Side-chain changes in a nanobody designed against DUF498

The target was DUF498 from Desulfonema limicola, possibly a single domain of the protein.

Target sequence: MKSPIIEAIQWGSMKLEGYPSGRDFMIYPGGAKSWDWNESNTSHEKGIQPKDIQFLIDKGAVNIVLATGMNSRLKVSDAAIEFLEKTGIEYCILSTEDAVKEYNRLASTIPVGGLFHTTC

Starting nanobody, numbered sequentially along the chain: QVQLVESGGGLVQPGRSLRLSCAASGYAYNFLAMAWYRQAPGKQRELVASIRSSGSTKYADSVKGRFTISRDNGKNTVYLQMNSLKPEDTAVYYCNVPAMDYWGQGTQVTVSS

Predicted complex (target, then binder):
Amino acid sequence: MKSPIIEAIQWGSMKLEGYPSGRDFMIYPGGAKSWDWNESNTSHEKGIQPKDIQFLIDKGAVNIVLATGMNSRLKVSDAAIEFLEKTGIEYCILSTEDAVKEYNRLASTIPVGGLFHTTC
Amino acid sequence: QVQLVESGGGLVQPGRSLRLSCAASGYAYNFLAMAWYRQAPGKQRELVASIRSSGSTKYADSVKGRFTISRDNGKNTVYLQMNSLKPEDTAVYYCNVPAMDYWGQGTQVTVSS
Repeated sequence: MKSPIIEAIQWGSMKLEGYPSGRDFMIYPGGAKSWDWNESNTSHEKGIQPKDIQFLIDKGAVNIVLATGMNSRLKVSDAAIEFLEKTGIEYCILSTEDAVKEYNRLASTIPVGGLFHTTC
Repeated sequence: QVQLVESGGGLVQPGRSLRLSCAASGYAYNFLAMAWYRQAPGKQRELVASIRSSGSTKYADSVKGRFTISRDNGKNTVYLQMNSLKPEDTAVYYCNVPAMDYWGQGTQVTVSS
């Protein structure tokens, strides 16, 4: 299953190959969907949660890209870091602009998953 | 077809060294974390060492300072250099790709007088 390519990024909007533009995305092998922070209790204060990373892994991701926002204001929670270290999956944590570059580089070669936030 | 093939095990005296190799094929492993696990008879399989594509490494406390994991992406090979071997290091050693739950067949290491 191929991970969708990110075609464009700007403040508050991201365009994926084959999907309507959106602000927050979960992207995975074979698809993408809007990333609803309420489903996992994600916030700038609490950070990215393990549930959303598990979802990417369940979709077949073998490498995880976590975008922390355009100004890197979104943290990765301690629980999510512990989860990633326990699973042993390869991951990186980058500002959104850098995350898009790394994600697209990986997507050309492997089933990569990512969580993308296009504001703060 | 994905394959992980371990080699380099054997019978050695305490205090000696061995180098294990894991030849990987059938996938783009240089983008993935790789790991060595071991399992002694009657015990659970335990992590020995892991290495990320960045080169970042992690070791079990029982092997820190004695074992070194490394990778050669040009050869798609991961190594475990085992120095100062002890009888408690006796186990079957497995190569693993954590993200894909792929395991090699294992290679026996026996440390005994």

All structures and outcomes were computed from predicted interfaces, and none was measured.

1. The first candidate carried Y29P in CDR1 of the starting binder, which had no reliable pose and hence no assignable contacts. The model indicated impaired binding, and the change was discarded. The variant could not be placed reliably either, so contacts offered no explanation.

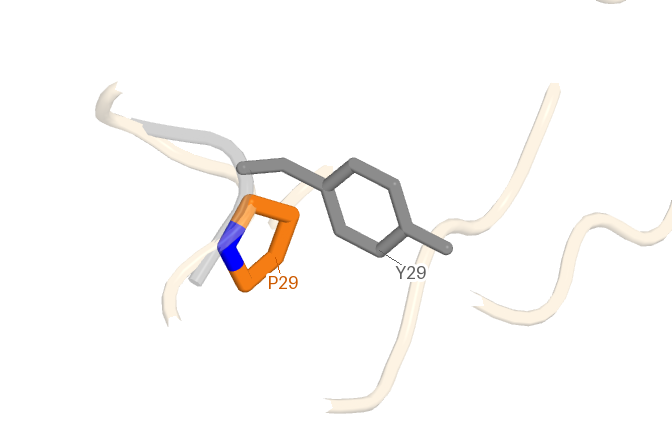
Y29P, with no target residue close enough to draw; close-ups show old side chains in gray, new ones in orange and target residues in blue. Dashes in these pictures mark polar contacts in a single prediction; only those that persist from model to model count as bonds in the text.

2. A28Y changed the preceding CDR1 residue, likewise without known contacts. With it introduced, predicted affinity rose, and this candidate became the working design. A credible pose emerged with Y28 against target P111, suggesting that the aromatic ring supplied a packing surface that alanine lacked.

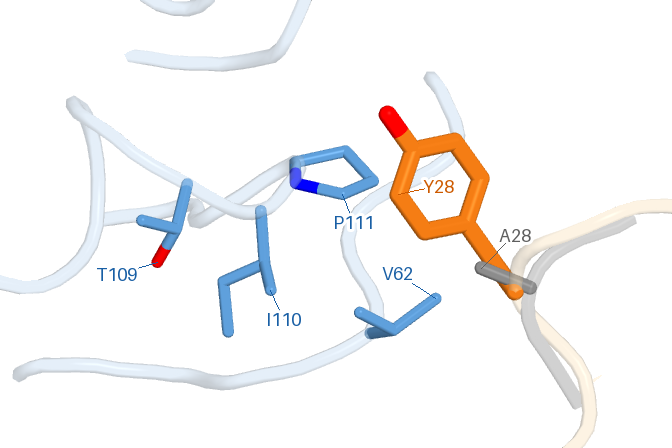
A28Y near target V62, T109, I110 and P111.

3. L32E replaced a CDR1 leucine that rested on target V62. The modelled association was strongly disfavored relative to the working design, and leucine stayed. The pose became uncertain, plausibly because burying a carboxylate against valine strips it of water without offering a polar partner.

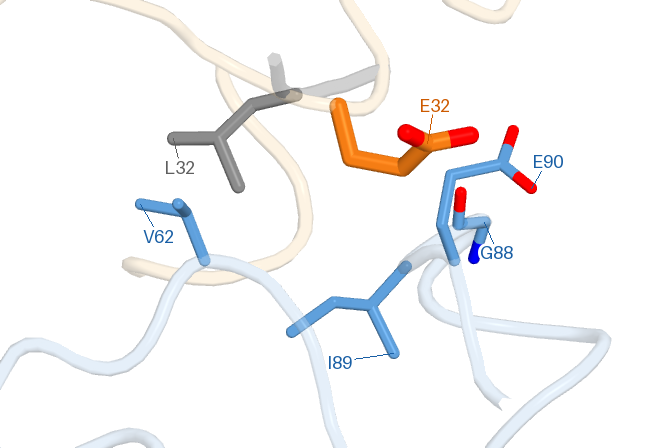
L32E overlaid on the earlier pose, near target V62, I89 and E90.

4. A99M lengthened a CDR3 residue that only grazed target Q54, I57 and T87. In predicted binding, the working design held a large advantage and was retained. No dependable pose remained; methionine may have been too long for the available space.

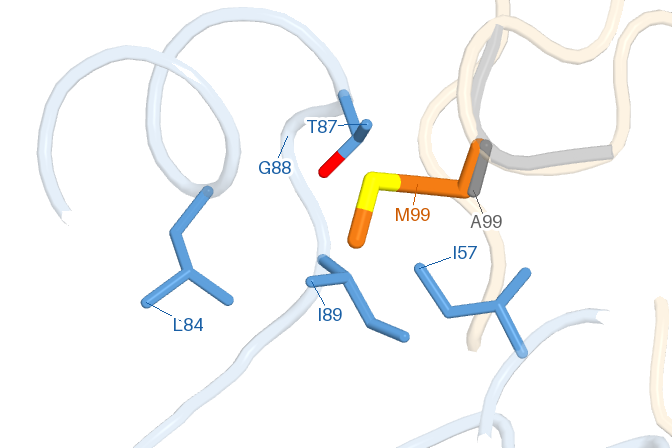
A99M overlaid on the earlier pose, near target I57, T87 and I89.

5. P98V replaced a CDR3 proline lying against target T87. The variant's computed affinity came out far ahead, making it the working design. The pose shifted, bringing V98 onto the target's G88 and I89 loop. Binder F31 gained a backbone hydrogen bond to target N63 and packed on R105 and L106, while binder Y28, F31 and A33 left target P111, V62 and G88, respectively. Removing proline's backbone constraint may have let CDR3 settle differently.

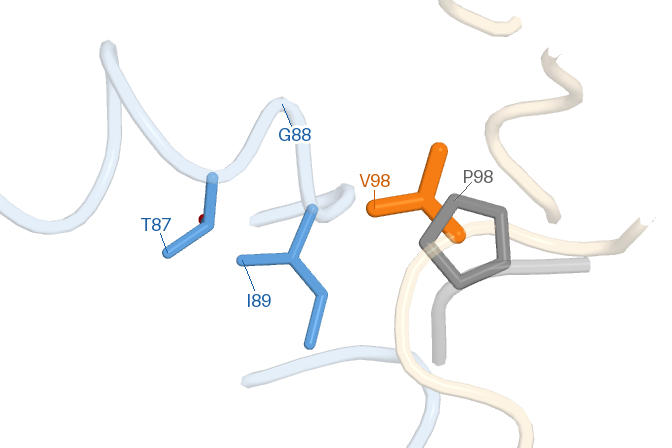
P98V near target T87, G88 and I89.

6. This candidate combined Y27M and A33K in CDR1 with S50R and R52K in CDR2. Binder Y27 had packed on target I110 and P111, A33 had contacted E90, and S50 had brushed G88. Binder R52 had formed a salt bridge with target E85, hydrogen-bonded to the L84 and I89 backbone, and packed on G88 and Y91. The model estimated greatly diminished binding, and all four were dropped. The pose was no longer reliable. Lysine may not reproduce arginine's hydrogen-bond network, although no change could be blamed individually.

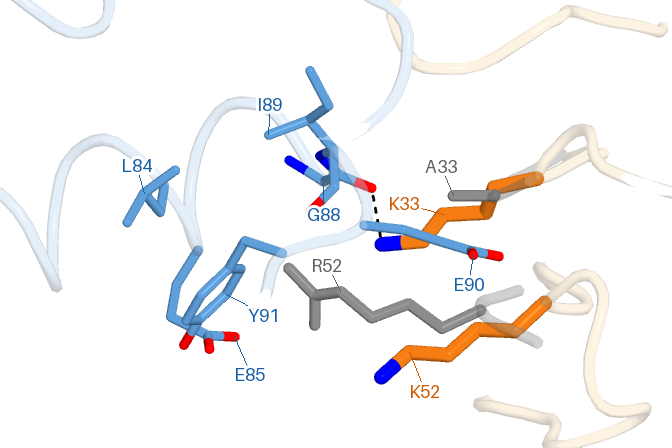
R52K and A33K near target E85, G88, I89 and E90.

7. F31D, S54R, S56R and A99P came together. Binder F31 held the contacts with target N63, R105 and L106, neither CDR2 serine had a steady partner, and A99 touched target I89. The model indicated improved binding, and all four entered the working design. D31 kept the N63 and L106 contacts and formed a salt bridge with target R105. R56 paired with target E85, P99 covered V62 and I89, and R54 remained unengaged. Charge pairing and added packing probably outweighed lost contacts between binder R52 and target L84 and between binder V98 and target I89, but individual contributions were unresolved.

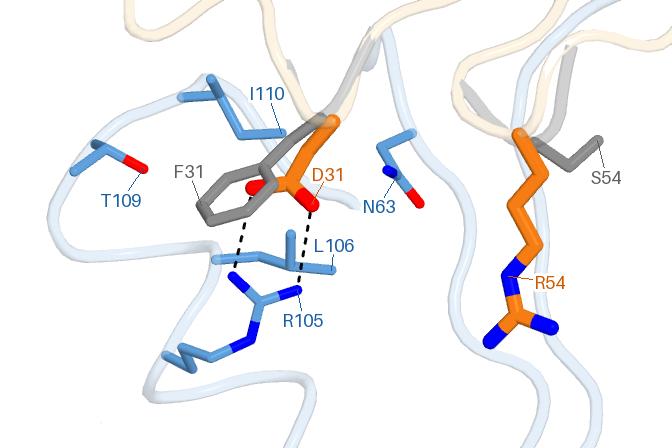
F31D and S54R, with target N63, R105 and L106.

8. Y27L, Y28D, S53T and V98Y changed all three loops. Binder Y27, Y28 and V98 had packed on target P111, T109 and G88, respectively, while S53 hydrogen-bonded to E90. Predicted affinity fell sharply, and the set was rejected. T53 preserved the hydrogen bonds and Y98 reached target I57, T87 and I89, but L27 and D28 scarcely met the target. Lost aromatic packing was one possible cause, crowding by Y98 another.

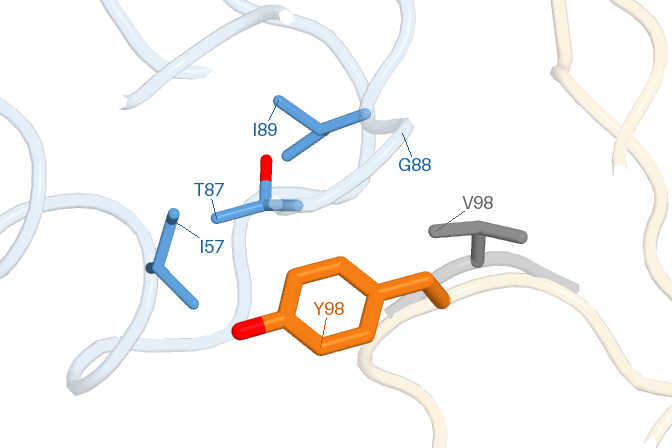
V98Y near target I57, T87, G88 and I89.

9. P99E replaced the proline lying on target V62 and I89. The modelled association was disfavored, so proline remained. E99 packed on target I57 and I89 without a charged partner, and this greasy patch probably suited a compact, nonpolar ring better.

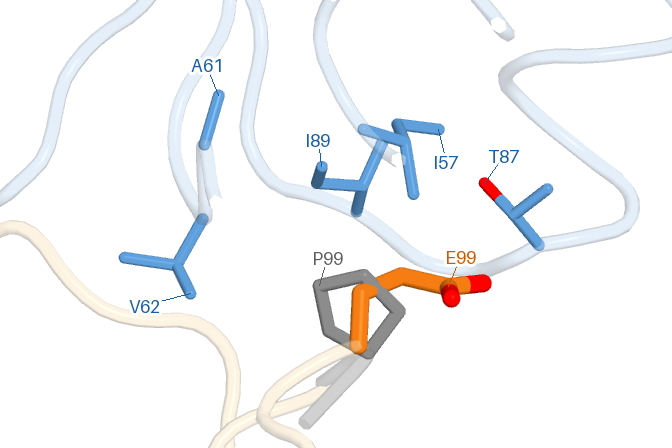
P99E near target I57, V62 and I89.

10. D31A, K58R, V98R and P99F were combined. Binder D31 had engaged target N63, R105 and L106, K58 had bonded to the E85 backbone, and V98 and P99 had covered G88, V62 and I89. The predicted advantage lay heavily with the working design, which was kept. A31 retained only its backbone bond, and R58 made only glancing contact. R98 bonded to the backbone of target T87 and F99 packed broadly, but binder Y27, L32 and R52 lost contacts. The bulkier CDR3 may have unseated the other loops.

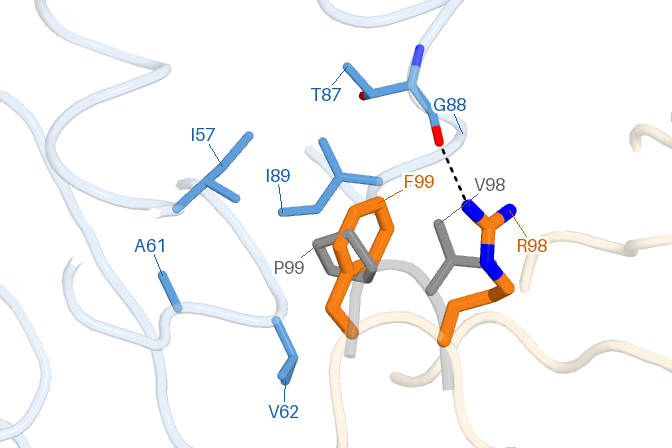
P99F and V98R near target V62, T87, G88 and I89.

11. Y29F removed the hydroxyl from a CDR1 residue with no steady target contact. Its computed affinity came out ahead, and it became the working design. F29 also lacked a partner, but binder R52 and K58 gained hydrogen bonds to the backbone of target L84 and K86, while binder L32 left target V62. The benefit was presumably indirect, perhaps arising from loop shape.

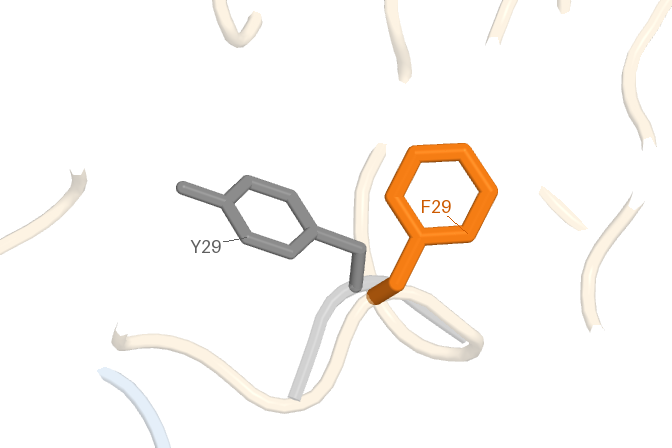
Y29F, with no target residue close enough to draw.

12. D31G removed the side chain that paired with target R105 and touched L106. The model estimated much diminished binding, and aspartate stayed. G31 kept the backbone bond to target N63 but lost both other contacts, and binder Y28, K58 and P99 each lost one as well. Glycine's flexibility may have loosened CDR1.

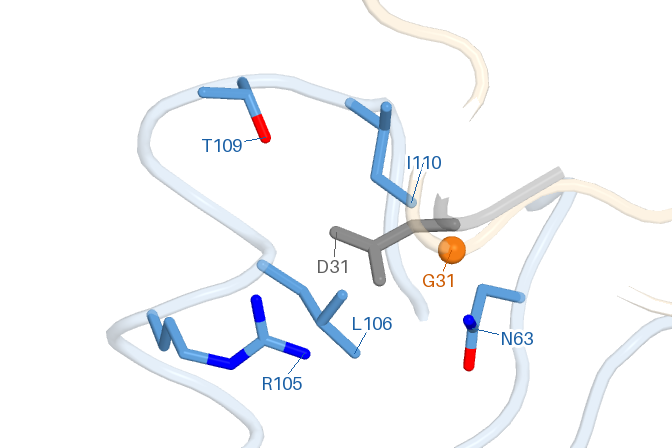
D31G near target N63, R105 and L106.

13. D31A replaced the same R105-paired aspartate with alanine. The model indicated essentially unaltered binding, and the working design stood. Like glycine, A31 kept only the backbone bond to target N63. The salt bridge therefore appeared dispensable, and glycine's penalty more likely reflected backbone freedom or the missing β-carbon.

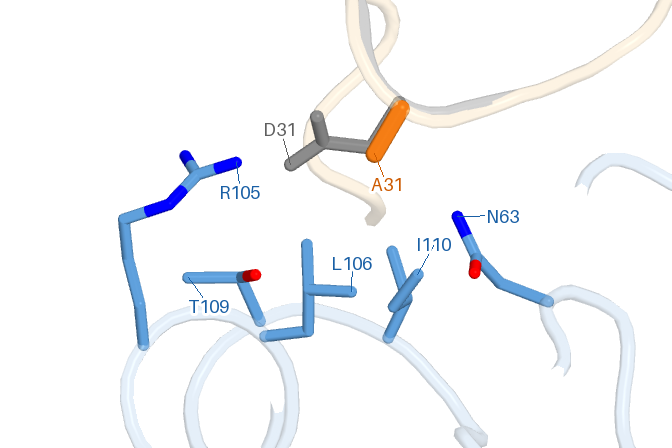
D31A near target N63, R105 and L106.

14. This candidate combined Y27L, Y28G, R52F and P99S. The binder's two tyrosines had covered target T109 to P111, R52 had bonded to E85 and the L84, G88 and I89 backbone, and P99 had packed on I57, V62 and I89. Predicted affinity fell steeply, and none was kept. L27 rested on target T109, G28 and S99 made only faint contact, and F52 packed on target G88, E90 and Y91 without polar bonds. Any of these losses could have contributed.

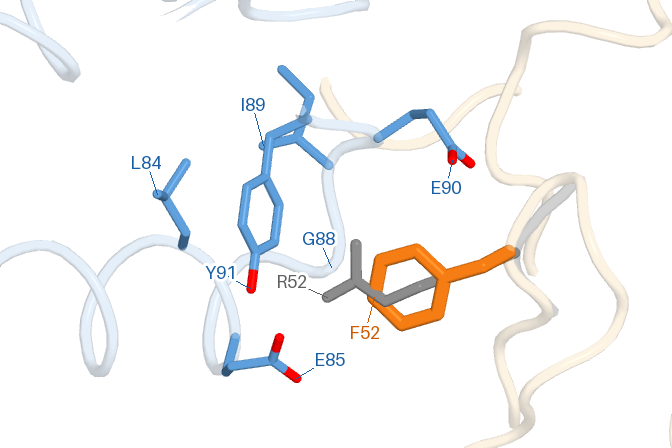
R52F near target L84, E85, G88, E90 and Y91.

15. A33K lengthened a CDR1 residue that lightly touched target G88 and E90. The modelled association was disfavored, and alanine was retained. K33 bonded to the backbone of target G88 and packed on E90 without forming a salt bridge. Binder Y28 and D31 gained bonds to target T109, but D31 lost N63, and binder R52 lost target L84 and E85. Lysine probably disturbed better interactions than it made.

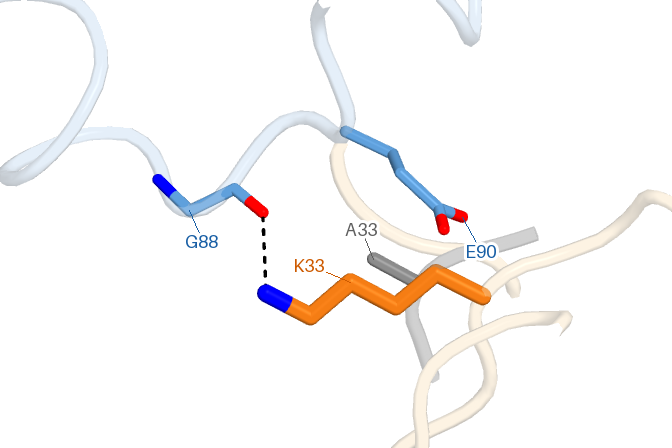
A33K near target G88 and E90.

16. L32M replaced the leucine that now packed on target I110. The predicted advantage went to the working design, so leucine remained. M32 reached both V62 and I110 of the target, but binder Y27 lost target I110 and P111, and binder R52 lost its L84 bond. The longer chain may have displaced Y27.

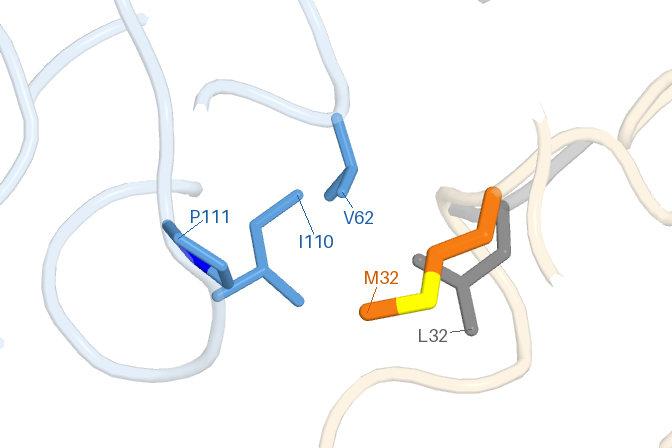
L32M near target V62, I110 and P111.

The best design overall was candidate 11, carrying A28Y, Y29F, F31D, S54R, S56R, P98V and A99P. It had a confidently modelled interface and far better predicted binding than the start.

Final sequence: QVQLVESGGGLVQPGRSLRLSCAASGYYFNDLAMAWYRQAPGKQRELVASIRSRGRTKYADSVKGRFTISRDNGKNTVYLQMNSLKPEDTAVYYCNVVPMDYWGQGTQVTVSS

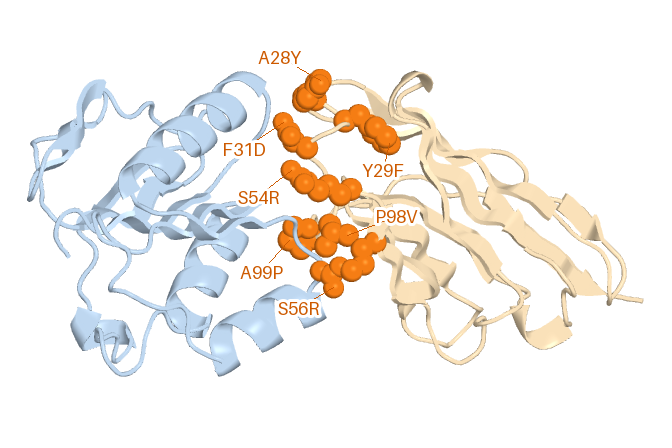
The final complex, with the target pale blue, the binder pale orange and side chains differing from the start as orange spheres.

The predictions favored nonpolar cover on two target patches. One, formed by I57, V62, G88 and I89, was met by binder V97, V98, P99 and M100, with compact side chains preferred at 98 and 99. The other, T109 to P111, was met by binder Y27, Y28 and L32. In CDR2, the favored design used R52 and R56 to pair with target E85, R52 and K58 to bond to the surrounding backbone, and S53 to bond to target E90, although these residues were never tested singly. Binder position 31 bonded to target N63 through its backbone and accepted aspartate or alanine, while position 29 did best with phenylalanine.

The predictions argued against glycine at binder position 31, glutamate at 32 or 99, methionine at either, lysine at 33 and, in the unposed starting design, proline at 29. New contacts were a poor guide when they came at the expense of established ones.